Client: The target is acyl-coenzyme A thioesterase 13 from Protostomia: MSSARNGFNFLKQVVKARTEAKTFDNVLQGIRVISGGEGRCSCEMKVKEDHQNAGGTLHGGVTATLVDMVSTWALMTTGREVPGVSVDLSVSYMKPVRVGEDIVIDADTLKIGKTLAFCSVDIKHKNTGALIAQGKHTKYVG

The starting minibinder is: GIVKIKAKTRTARRLARELQENGIRVDADAEETNMEQAIEAALKLAKSSQFDTIAALVYKLERELQ

Folding the sequences together gives this model.
């Protein structure tokens, strides 16, 4: 209910509302917020059958969606009124992760200027800490 | 219900307008902002194209009032 200073409770409410809606965002159903606020958002997610590619590992499109959405959630906690629209989204894919494994998604707002916001996202295997993917997201916020 | 917002700051006025434009009834001349009502209303708009903006405004307003 209340939005905490670090943004944790706020982020939990936003993520629940967004991922339970009948929109594309539902692809991330089951994602959980670990922490957040002050331009950061950390989530964890179990890779499910709905997230897999034909080979049984996390679909690269789902990875890109994680970069897009979790960085936007992080941006929402910066005090900026308009989270904006994407102008650049990039993902480097480094290691596969199989269905049944858990990942941690850490997003950070690197800079928020008058017209552009720059975010980074690291996706890691929860148990080993191995880097699964790394993304960058630039949003027009002006 | 009606969402009570003391719409005196730019953030509060903008939030009130966004909620109204999305079909939420707002008392923009309230003596005090009811943040619980504002949060609840924003969360009902998860399918709105303005949801991210509305949620961010709610977050910003709550921090301004603390």
């Amino acid at each position: 209910m209340s939005s905490a200073r670090n943004g944790f409770n706020f982020l939990k409410q936003v993520v629940k509302a967004r991922t339970e809606a009948k929109t594309f965002d539902n692809v991330l159903q089951g994602i959980r917020v670990i922490s957040g606020g002050e331009g950061r958002c950390s989530c964890e997610m179990k890779v499910k059958e709905d997230h897999q590619n034909a080979g049984g590992t996390l679909h690269g499109g789902v990875t890109a969606t994680l970069v897009d959405m979790v960085s936007t959630w992080a941006l929402m906690t910066t005090g900026r009124e308009v989270p904006g629209v994407s102008v650049d989204l990039s993902v480097s894919y480094m290691k596969p992760v199989r269905v049944g494994e858990d990942i941690v998604i850490d997003a950070d707002t690197l800079k928020i200027g008058k017209t552009l916001a720059f975010c980074s996202v690291d996706i890691k295997h929860k148990n080993t800490g191995a880097l699964i993917a790394q993304g960058k997201h630039t949003k027009y916020v002006g | 219900g009606i969402v009570k917002i003391k719409a005196k700051t730019r953030t509060a006025r903008r939030l009130a307008r966004e909620l109204q434009e999305n079909g939420i009834r707002v008392d923009a001349d309230a003596e005090e902002t009811n943040m619980e009502q504002a949060i609840e209303a924003a969360l009902k708009l998860a399918k709105s194209s303005q949801f991210d903006t509305i949620a961010a405004l709610v977050y910003k307003l709550e921090r301004e009032l603390q």

Consultant: All structures and effects of substitutions discussed here come from computational prediction, not measurement.

Client: Is the binder any worse after A55P?

Consultant: Yes, it is predicted to bind worse. A55 rests against target F10, whereas the proline candidate has no reliable placement on the target. Proline lacks a backbone amide hydrogen and probably disrupts the binder's third helix.

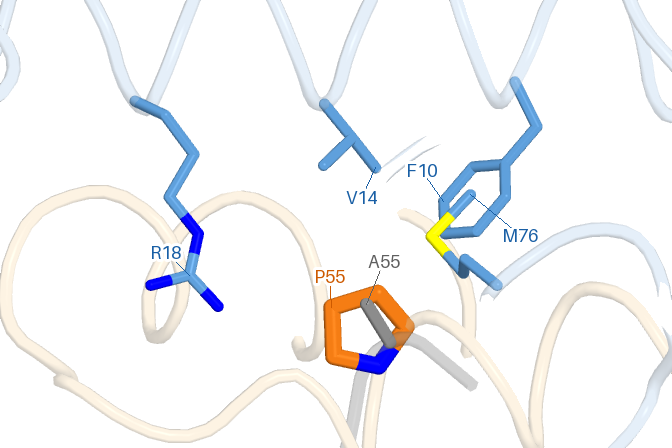
Binder A55P near target F10, V14, R18 and M76, with the old side chain gray, the new one orange and target residues blue. These views use one predicted model apiece and draw its polar contacts as dashes; the text counts only contacts that most of the models share.

Client: How's binding affected by A55F?

Consultant: It isn't, really, in the prediction. Phenylalanine keeps target F10 and reaches V14, while binder T11 loses a hydrogen bond to target E81. There seems to be room for a ring but no net benefit, so alanine stays.

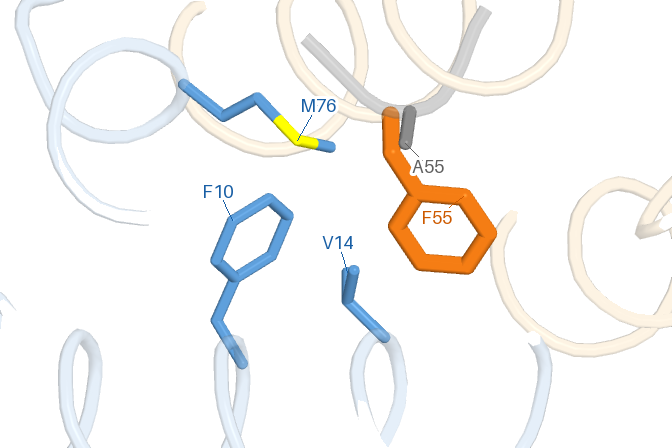
Binder A55F with target F10, V14 and M76.

Client: Briefly: D52Y and binding?

Consultant: A large predicted improvement. Aspartate forms a salt bridge with target R18 and touches M76 and P83. Tyrosine lies against target V14, R18, M69, T72, W73 and V82, and hydrogen-bonds to W73. Filling this largely hydrophobic pocket apparently outweighs the charge pair. D52Y enters the working design.

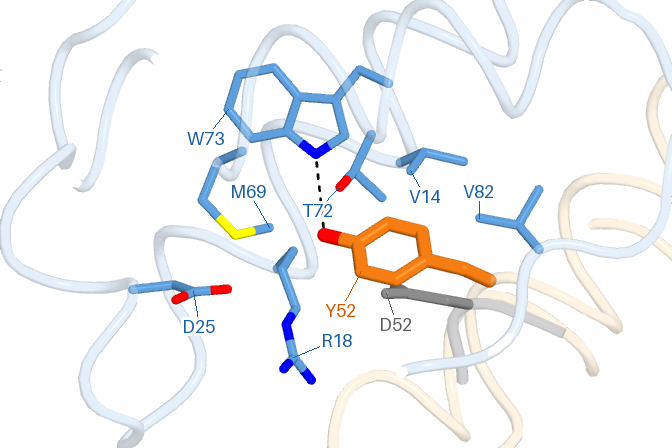
Binder D52Y with target V14, R18, M69, T72, W73 and V82.

Client: Would A56D likely compromise the binder's hold?

Consultant: Yes, the predicted hold is far weaker. In the working design, alanine touches target M76; aspartate instead meets R80 and E81. Crowding a carboxylate beside acidic E81 is a plausible cost.

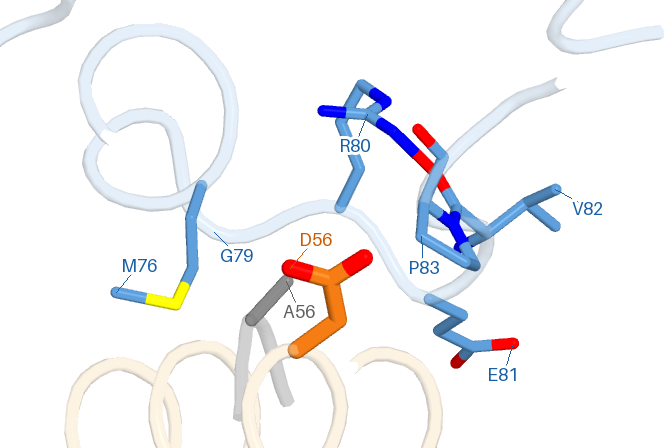
Binder A56D with target M76, R80 and E81.

Client: Is T53S harmful or helpful to the complex?

Consultant: Harmful, as modelled. Threonine leans on target E81 and hydrogen-bonds to the backbone of V82, while serine only grazes that loop. Threonine's methyl group may help seat the side chain there.

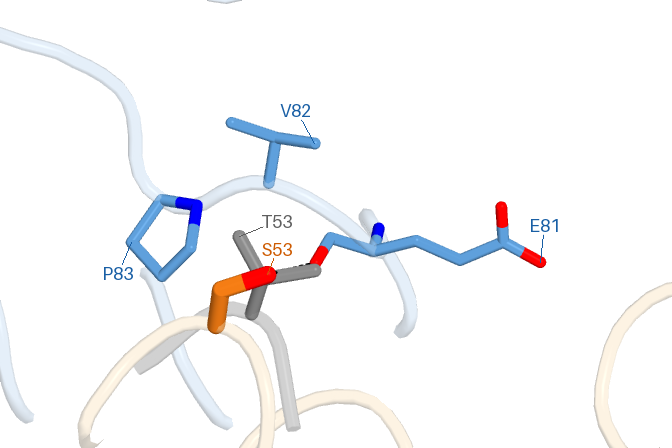
Binder T53S with target E81, V82 and P83.

Client: How does the L43Y candidate stack up against the working design?

Consultant: Roughly level on predicted binding. Leucine, in the binder's second helix, covers target F10, Q13 and V14. Tyrosine trades F10 for A17 and a hydrogen bond to target R5, while binder Y52 loses some pocket contacts. Gains and losses may cancel, and leucine stays.

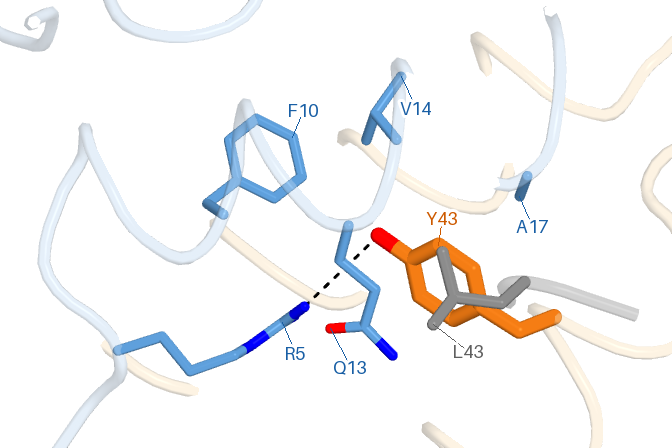
Binder L43Y with target R5, F10, Q13, V14 and A17.

Client: Does E62D make it a worse binder?

Consultant: No, it is expected to bind about the same. Glutamate touches target N6, and the shorter aspartate scarcely reaches it, suggesting that this contact matters little. E62 is kept.

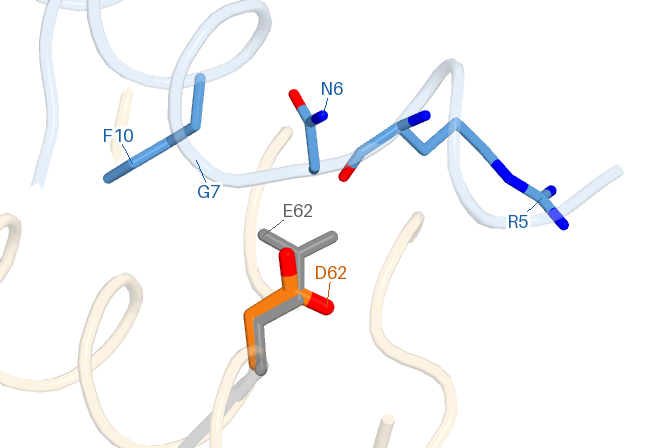
Binder E62D with target R5, N6, G7 and F10.

Client: How's binding affected by V58I?

Consultant: Negatively, by prediction. Valine sits against target F10, but isoleucine, though larger, only brushes it, and binder L43 loses target V14. The extra carbon may disturb a close fit.

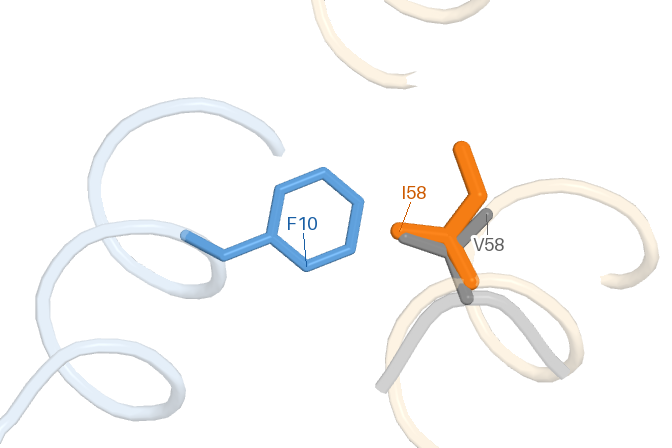
Binder V58I with target F10.

Client: Briefly: F51V and binding?

Consultant: It impairs predicted binding greatly. Phenylalanine spans target V14 and R18, whereas valine keeps only R18; binder Y59 also loses target F10. Valine is probably too short to cover this part of the target helix.

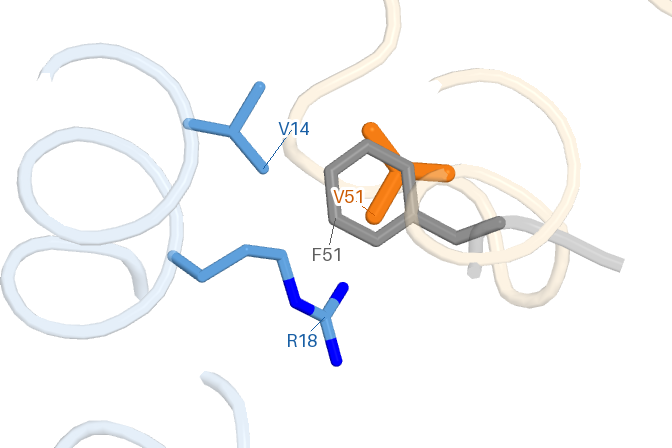
Binder F51V with target V14 and R18.

Client: Would Y59L likely compromise the hold?

Consultant: Unlikely; the hold is predicted to tighten. Leucine keeps tyrosine's contacts with target G7, F10 and M76 and gives up T77. Elsewhere, binder Y52 gains target M76, binder S48 makes a backbone hydrogen bond to target R18, and binder R10 pairs with target E81. A smaller nonpolar side chain may let the surfaces settle together. Y59L joins the working design.

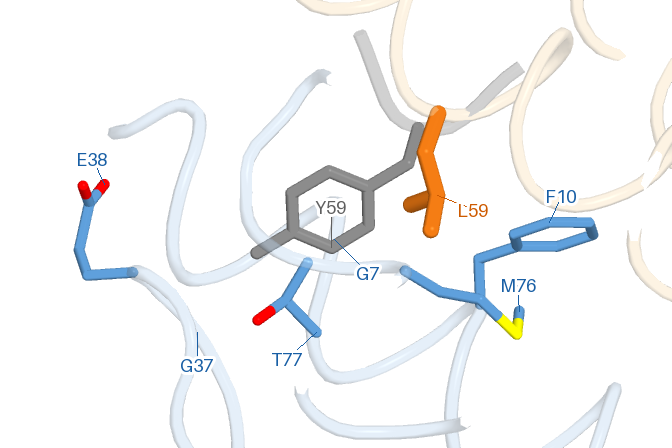
Binder Y59L with target G7, F10, M76 and T77.

Client: Is Y52E harmful or helpful?

Consultant: Very harmful, in the prediction. Glutamate makes a salt bridge with target R18 and still touches M76, but loses the ring's contacts with V14, W73 and P83. It also puts negative charge near target D25, to which tyrosine hydrogen-bonds in the working design. An underfilled pocket and repulsion probably both contribute.

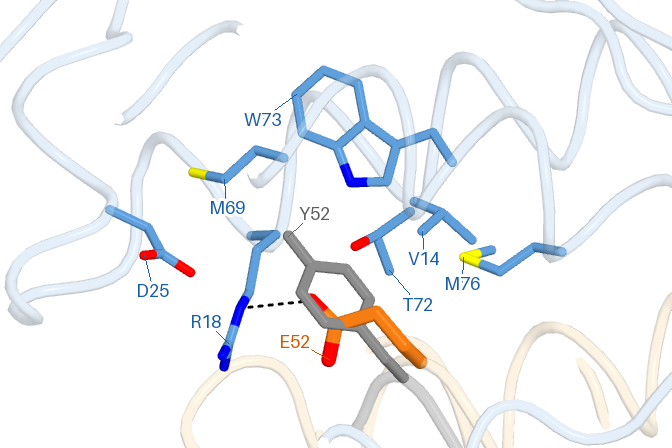
Binder Y52E with target V14, R18, D25, W73 and M76.

Client: How does the I39K candidate compare with the working design?

Consultant: Ahead of it on computed binding, so I39K is carried forward. Both side chains lie against target F10 from the binder's second helix, and the contacts don't explain the gain.

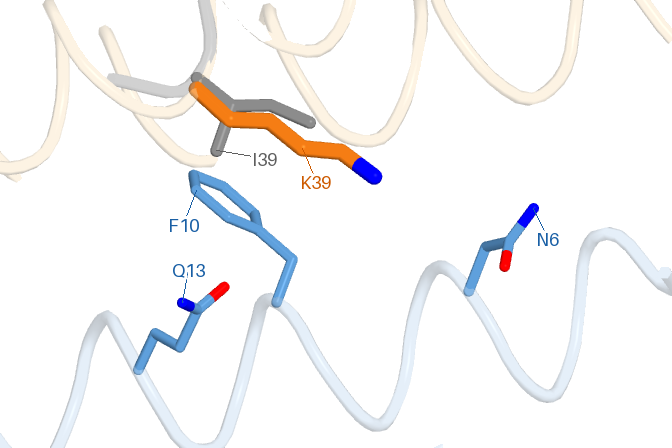
Binder I39K with target N6, F10 and Q13.

Client: Is the binder worse after R10G?

Consultant: No, predicted binding is about the same. In the current working design, this first-helix arginine has no persistent contact with the target, and glycine makes none either. R10 stays.

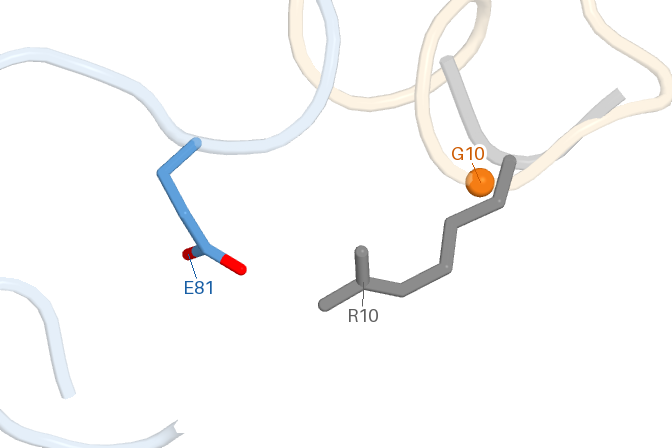
Binder R10G with target E81.

Client: How's binding affected by R63D?

Consultant: Hardly at all, as modelled. Arginine skims target T77, T78 and G79, while aspartate skims S3. The position seems too peripheral for charge reversal to matter, and the substitution is left out.

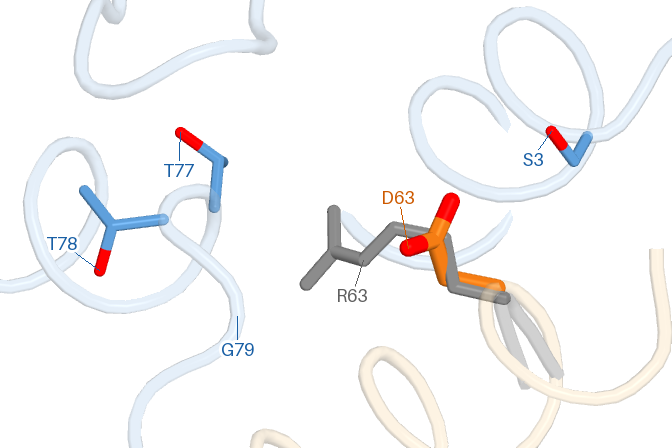
Binder R63D with target S3, T77, T78 and G79.

Client: Briefly: Y52F and binding?

Consultant: No real predicted effect. Phenylalanine loses the hydrogen bonds to target D25 and W73, but keeps the ring's contacts and adds M69. That suggests the ring matters more than the hydroxyl. Tyrosine remains.

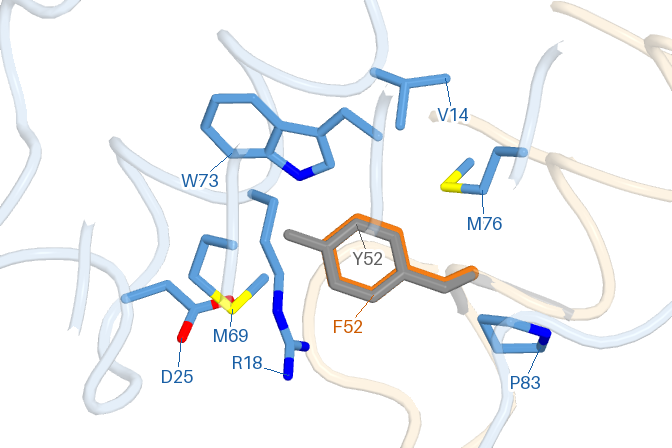
Binder Y52F with target V14, R18, D25, M69 and W73.

Client: Would T53K likely compromise the hold?

Consultant: Unlikely; the predicted hold stays about the same. Threonine now only brushes target E81 and P83, as does lysine, which forms no salt bridge. Serine's earlier cost arises in a design where threonine engages that loop more closely. T53 stays.

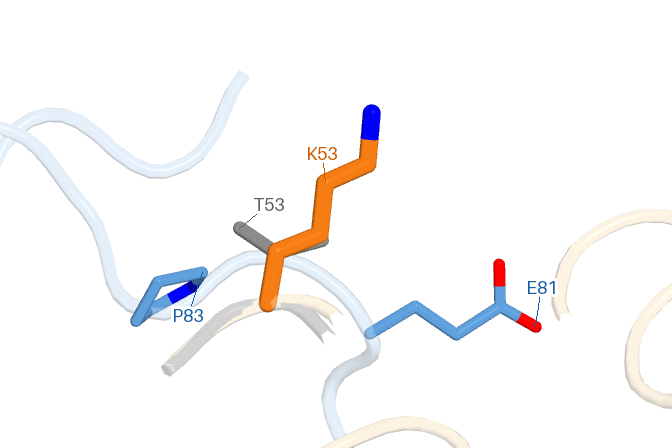
Binder T53K with target E81 and P83.

Client: Which design comes out best overall?

Consultant: The one carrying I39K, D52Y and Y59L, predicted to bind far better than the start, with a confidently modelled interface: GIVKIKAKTRTARRLARELQENGIRVDADAEETNMEQAKEAALKLAKSSQFYTIAALVLKLERELQ

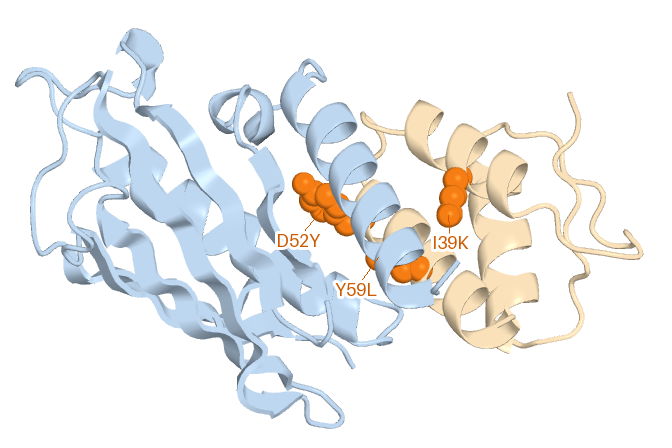
The whole final complex, with the target pale blue, the binder pale orange and the side chains changed by I39K, D52Y and Y59L as orange spheres.

Client: What does this target want from a binder?

Consultant: Above all, the predictions favor aromatic rings at binder positions 51 and 52: phenylalanine across target V14 and R18, then tyrosine or phenylalanine in the pocket lined by target V14, R18, W73 and M76. Around target F10, they favor valine at binder position 58, leucine at 59 and, for unclear reasons, lysine at 39. Binder L43 and A55 share that patch and tolerate rings without benefit. Beside the target's E81 loop, they favor alanine at binder position 56 and threonine over serine at 53. Binder positions 10, 62 and 63 seem indifferent to the substitutions tried.

On the binder, the predictions argue against acidic side chains at 52 or 56, proline at 55, shrinking 51 to valine and enlarging 58 to isoleucine. A salt bridge to target R18 appears to be a poor trade for filling the pocket beside it.